Researcher: The target is the transcription antitermination protein RfaH: MQAEDFEEFGRSDAWYLVYSKPRQEERAWWNLDHQGFRCFLPMARFRRRRQRRYQTVIEPMFPRYLFIRLAAGLEDWSPIRSTTGVSGLVRFGTWPARVPDGLVDTIRARIEDGHCDLAPEPLQPGERVRVLDGPFQSYEGIFRASRSDERVMILLDVAGQHTTLTVSQHQIERA

The starting nanobody, numbered sequentially, is: DVQLQASGGGSVQAGGSLRLSCVASQNNFDFYAMGWYRQVPGSQRERVALIIGNIPFYAGSVEGRFTISRDNAKNSIYLQMNNLKPEDSAVYYCRAESFREYWGQGTQVTVSS

Modeller: All structures and outcomes here are computed rather than measured, with each swap judged by how a prediction rates the interface.

Researcher: The first candidate is A59Y in the binder's CDR2, where Ala59 just grazes the target's Trp30. What happens?

Modeller: It is expected to reduce affinity sharply, and no reliable binding arrangement emerges. A tyrosine ring may be too bulky here, though the contacts cannot confirm that.

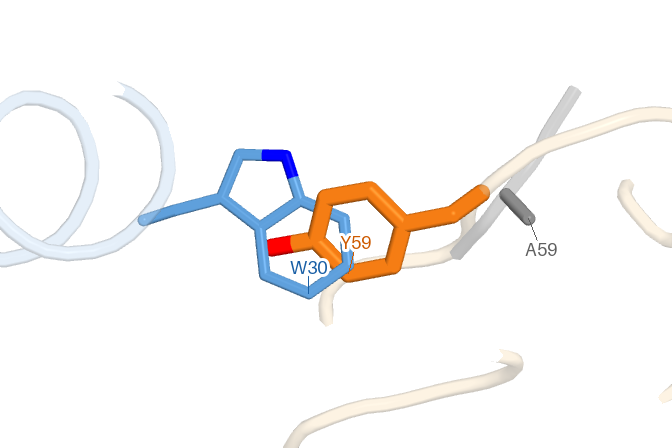
A59Y near the target's Trp30, laid onto the earlier pose, with the old side chain gray, the new one orange and target residues blue. Dashes in these pictures mark polar contacts in a single prediction; the text follows the consensus of the predictions, so the two can differ.

Researcher: What about F31I in CDR1? Phe31 rests against the target's Met43, Ala44, Arg45, Ile111 and Cys116.

Modeller: This swap is expected to enhance affinity, and the candidate becomes the parent sequence. Ile31 gives up Ala44 but reaches the target's Ile58, and the binder's Ile52 now meets Met43. A smaller hydrophobic side chain probably fits this patch more closely, outweighing a lost salt bridge from the binder's Arg95 to Asp33.

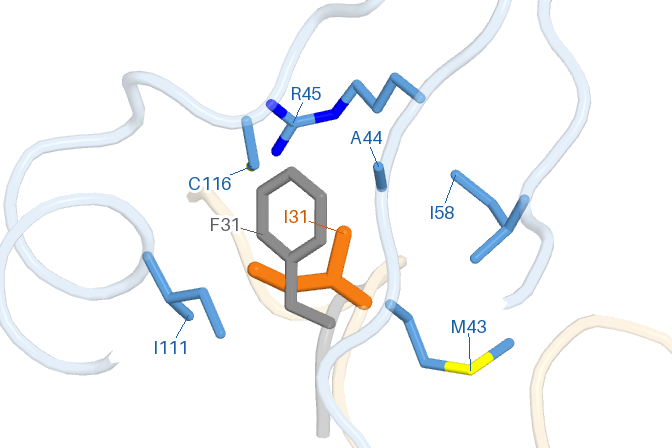
F31I with the target's Met43, Ala44, Arg45, Ile58, Ile111 and Cys116.

Researcher: And F57W in CDR2? Phe57 lies against the target's Glu26, Arg27 and Trp30.

Modeller: A large drop in affinity is predicted. Trp57 touches the same residues, but over in CDR1, Asp30 loses its salt bridge to the target's Arg45 and its contact with Ile58. The larger ring may nudge the binder out of register.

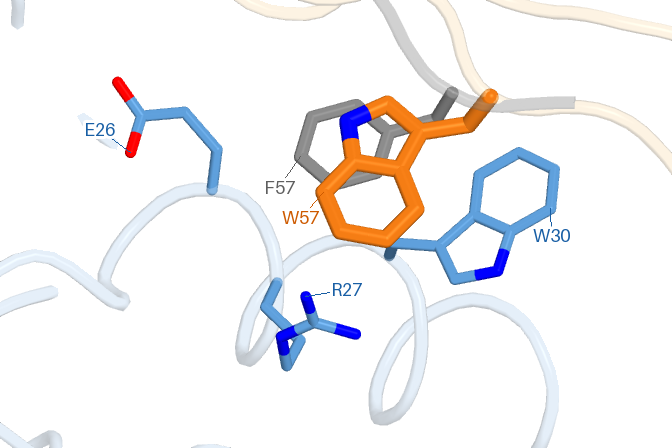
F57W with the target's Glu26, Arg27 and Trp30.

Researcher: Take I31L, I52H, G53L and R100N together. Ile31 occupies the target's Met43 patch, Ile52 contacts Glu26, Trp29 and Met43, Gly53 skims Met43 and Ile58, and Arg100 sits near the like-charged Arg108.

Modeller: The set is expected to reduce affinity greatly, and the binder has no dependable placement. Polarity at 52 or bulk at 53 could disturb the hydrophobic contacts, but no swap can be singled out.

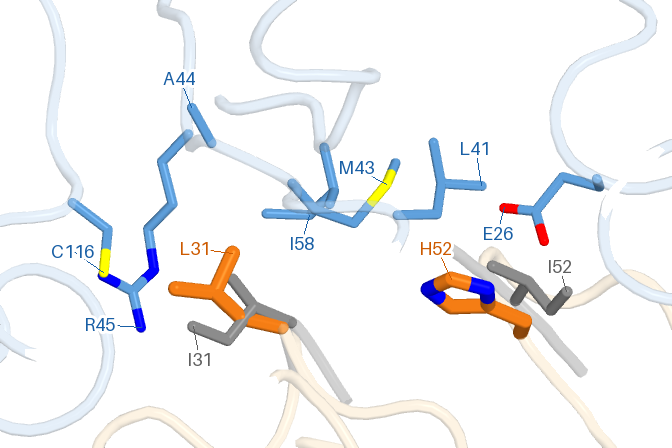
I31L and I52H with the target's Glu26, Leu41, Met43, Ala44, Arg45, Ile58 and Cys116.

Researcher: How does Y32P fare? Tyr32, in CDR1, only brushes the target's Ile111.

Modeller: Predicted affinity falls steeply. Pro32 meets the target's Trp29 and Met43, but the binder shifts, with Asp30 leaving Ile58 and Ile31 leaving both Ile58 and Arg45. Proline's constrained backbone probably reshapes the loop at its neighbours' expense.

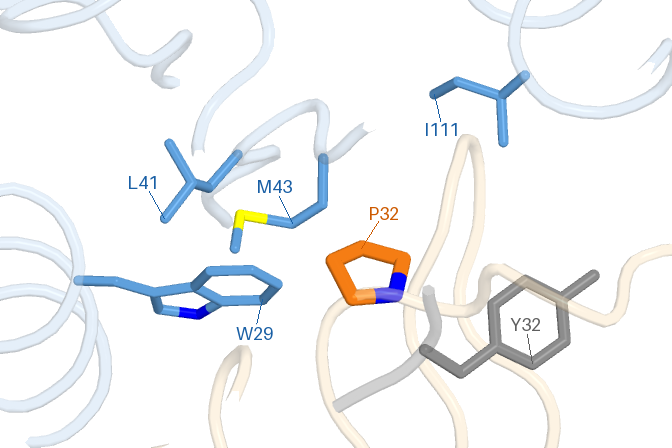
Y32P with the target's Trp29, Leu41, Met43 and Ile111.

Researcher: Next is I55K in CDR2, where Ile55 leans on the target's Glu26.

Modeller: Affinity is expected to rise, making this the new parent sequence. Lys55 keeps that contact, adds a salt bridge to Glu26 and hydrogen-bonds to the backbone of the target's Arg23. Lysine likely suits the spot because its carbon chain can lie along the glutamate while its tip supplies the opposite charge.

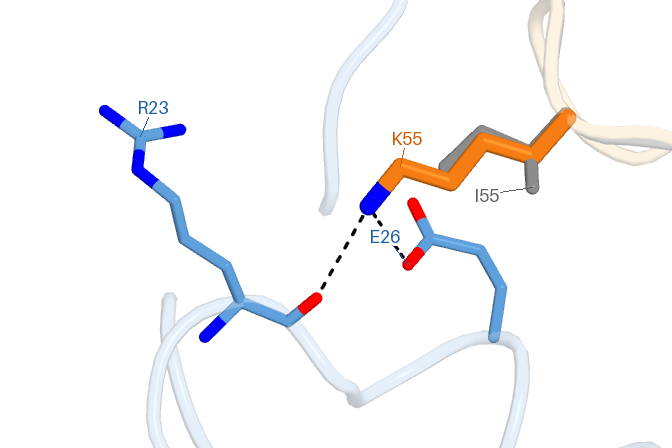
I55K with the target's Arg23 and Glu26.

Researcher: What of N27Q, N28D, I31L and Y58F combined? Asn27 grazes the target's Arg45, Asn28 grazes Arg45, Ile111 and Gly114, and Tyr58 grazes Trp30. Ile31 still occupies the Met43 patch.

Modeller: Predicted affinity is about unchanged, so the parent sequence stays. Gln27 and Asp28 make no lasting contact, Phe58 still grazes Trp30, and Leu31 covers much the same patch, trading Cys116 for Ala44. These conservative swaps seem tolerated, although opposing effects could cancel.

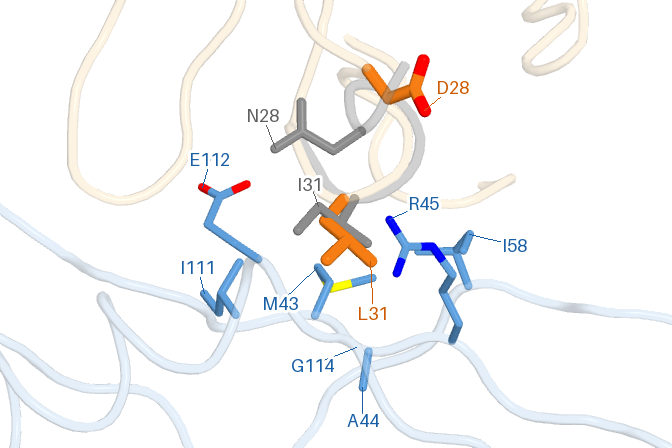
I31L and N28D with the target's Met43, Ala44, Arg45, Ile58, Ile111, Glu112 and Gly114.

Researcher: And G53R alone? In CDR2, Gly53 lightly touches the target's Met43 and Ile58.

Modeller: It is expected to reduce affinity. Arg53 lies against the target's Ile58 and hydrogen-bonds to its backbone, but the binder's Ile52 loses Met43. Glycine's small size or flexibility may be what lets its neighbour settle in.

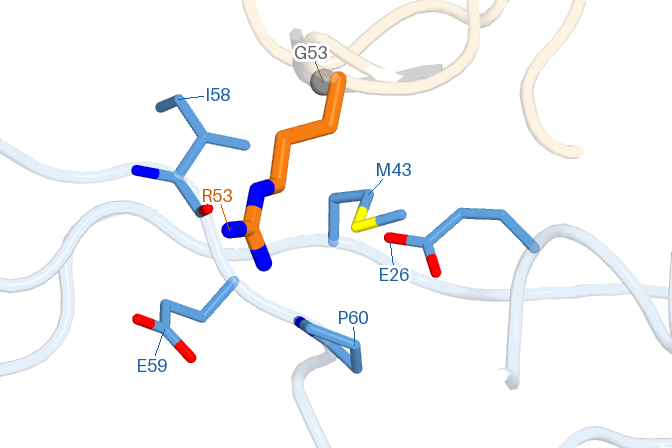
G53R with the target's Glu26, Met43, Ile58, Glu59 and Pro60.

Researcher: What does Y32P do in the current parent sequence, where Tyr32 has no persistent target contact?

Modeller: The prediction is again weaker binding, though the drop is less severe. Pro32 reaches the target's Met43, while the binder's Ile52 loses it and Ile31 again leaves Arg45 and Ile58. The repeat suggests that a residue with little direct contact can still matter for loop shape.

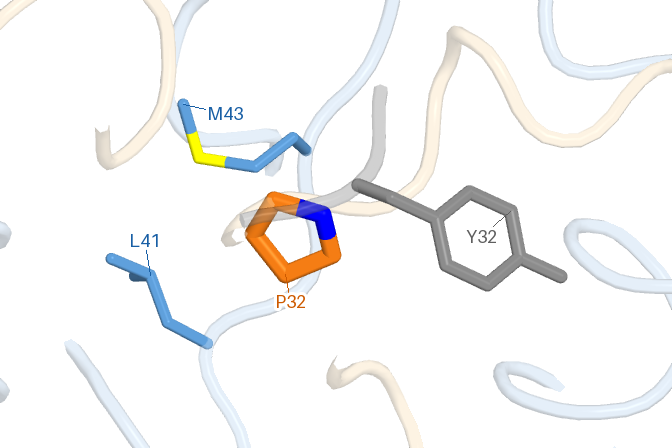
Y32P with the target's Leu41 and Met43.

Researcher: Consider F99G in CDR3. Phe99 nestles among the target's Trp15, Phe40, Val104 and Arg108.

Modeller: Expected affinity goes down. Gly99 makes a backbone hydrogen bond to the target's Arg38 but has no side chain to fill the pocket, and the binder's Arg100 loses a salt bridge to Glu112. Leaving this largely hydrophobic pocket empty is the likely cost.

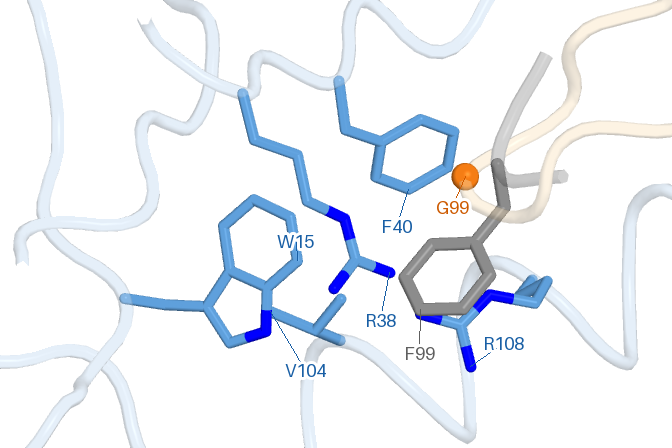
F99G with the target's Trp15, Arg38, Phe40, Val104 and Arg108.

Researcher: Now F29I, E97D, S98L and F99M together. Phe29 in CDR1 has no stable target contact. In CDR3, Glu97 rests on the target's Trp29, Ser98 skims Phe40 and Ile111, and Phe99 fills the Trp15 pocket.

Modeller: The combination is expected to enhance affinity and becomes the parent sequence. Leu98 lies against the target's Phe40 and Arg108, with a backbone hydrogen bond to the latter. Met99 keeps the pocket filled and bonds through its backbone to Arg38. Asp97 stays on Trp29, near the like-charged Asp33, and Ile29 makes no lasting contact. Elsewhere the binder's Asn28 gains a backbone hydrogen bond to Arg45, while Ile31 loses Arg45 and Ile58. Added hydrophobic contact at 98 is a plausible cause, but no swap is isolated.

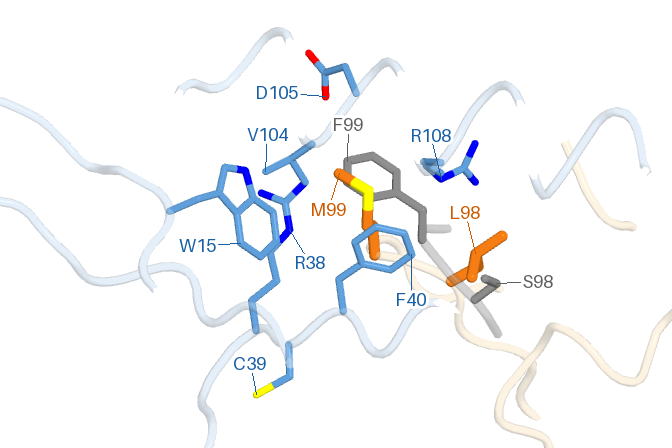
F99M and S98L with the target's Trp15, Arg38, Cys39, Phe40, Val104, Asp105 and Arg108.

Researcher: What about Q26Y in CDR1, where Gln26 just reaches the target's Glu112?

Modeller: Little change in affinity is expected, and the swap is not kept. Tyr26 also only brushes Glu112, and the binder's Asn28 loses its backbone bond to Arg45. This position seems too peripheral for a ring to add much.

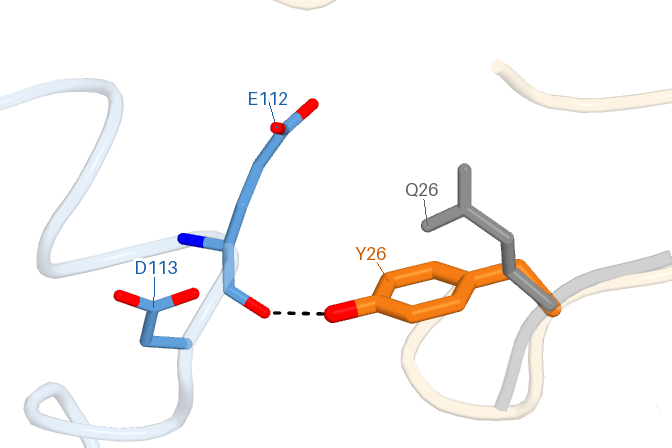
Q26Y with the target's Glu112 and Asp113.

Researcher: And L50N in CDR2? Leu50 sits against the target's Trp29 and Trp30.

Modeller: Predicted affinity holds roughly level, so the parent sequence keeps leucine. Asn50 retains Trp30 but loses Trp29, and the binder's Asn28 bond again disappears. Other binder residues also cover both tryptophans, which may explain the tolerance.

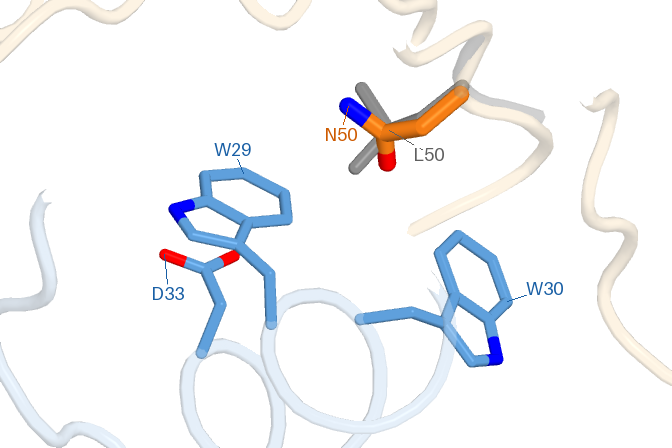
L50N with the target's Trp29, Trp30 and Asp33.

Researcher: Take I52Y, G53L, D97M and M99R. Ile52 contacts the target's Glu26, Trp29 and Trp30, Gly53 skims Met43 and Ile58, Asp97 rests on Trp29 near Asp33, and Met99 fills the Trp15 pocket.

Modeller: Together they are expected to reduce affinity severely, with no trustworthy complex predicted. Crowding at 52 and 53 could contribute, as could a positive charge in a hydrophobic pocket beside the target's Arg108, but the effects cannot be separated.

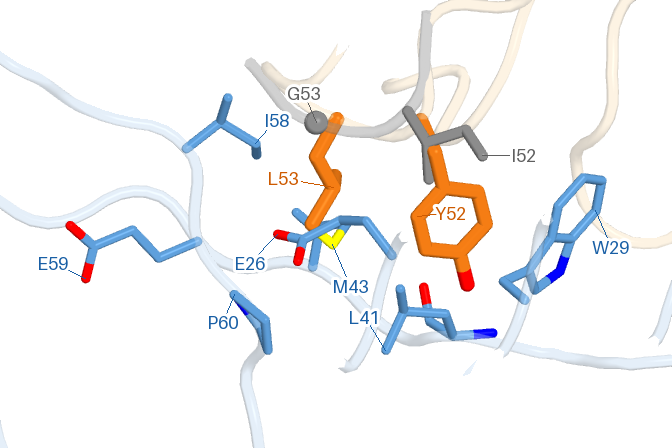
I52Y and G53L, laid onto the earlier pose, with the target's Glu26, Trp29, Leu41, Met43, Ile58, Glu59 and Pro60.

Researcher: How about D30E in CDR1? Asp30 touches the target's Arg45 and Ile58, forming a salt bridge with the arginine.

Modeller: Affinity is expected to stay much the same, and the swap is not carried forward. Glu30 keeps those interactions, though the binder's Asn28 loses its backbone bond. Either acidic side chain apparently reaches Arg45.

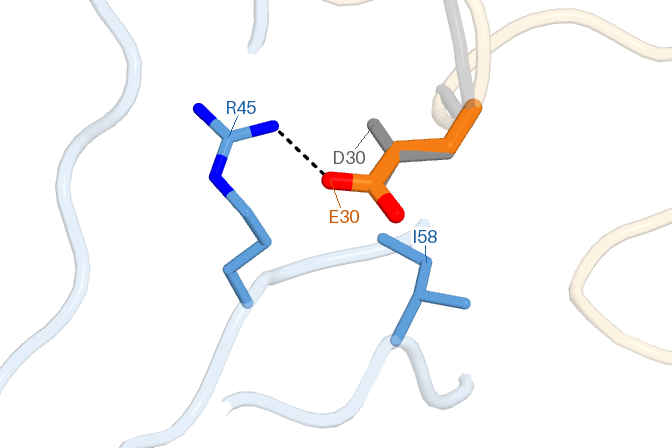
D30E with the target's Arg45 and Ile58.

Researcher: Which design is best overall?

Modeller: The one carrying F29I, F31I, I55K, E97D, S98L and F99M. It has a confidently modelled interface and is expected to bind far better than the start: DVQLQASGGGSVQAGGSLRLSCVASQNNIDIYAMGWYRQVPGSQRERVALIIGNKPFYAGSVEGRFTISRDNAKNSIYLQMNNLKPEDSAVYYCRADLMREYWGQGTQVTVSS

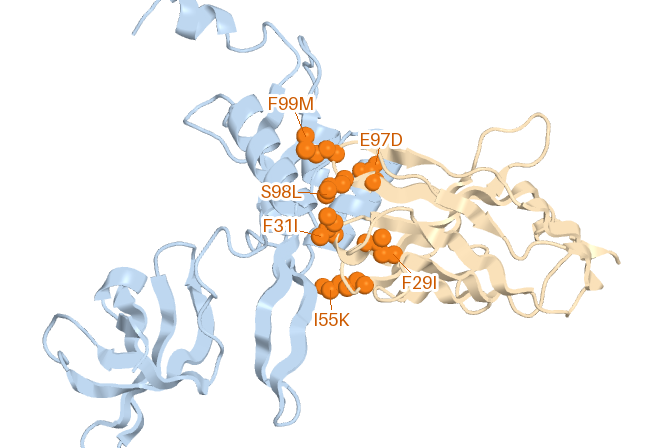
The final complex, with the target pale blue, the binder pale orange and side chains that differ from the start as orange spheres.

Researcher: What does this target want from a binder?

Modeller: The predictions favor hydrophobic coverage bordered by complementary charges. In CDR3, that means methionine or phenylalanine at 99 for the target's Trp15 and Phe40 pocket, probably helped by leucine at 98. In CDR1, they favor an aliphatic residue at 31 near the target's Ile111, and an acid at 30 facing Arg45. The binder's Ile52 and Phe57 cover the helix bearing Glu26, Trp29 and Trp30, while Lys55 pairs with Glu26 and Arg95 with Asp33. Binder positions 26 and 50 appear more forgiving. The predictions argue against proline at 32, tryptophan at 57, tyrosine at 59, a large side chain at 53, and leaving the pocket at 99 empty.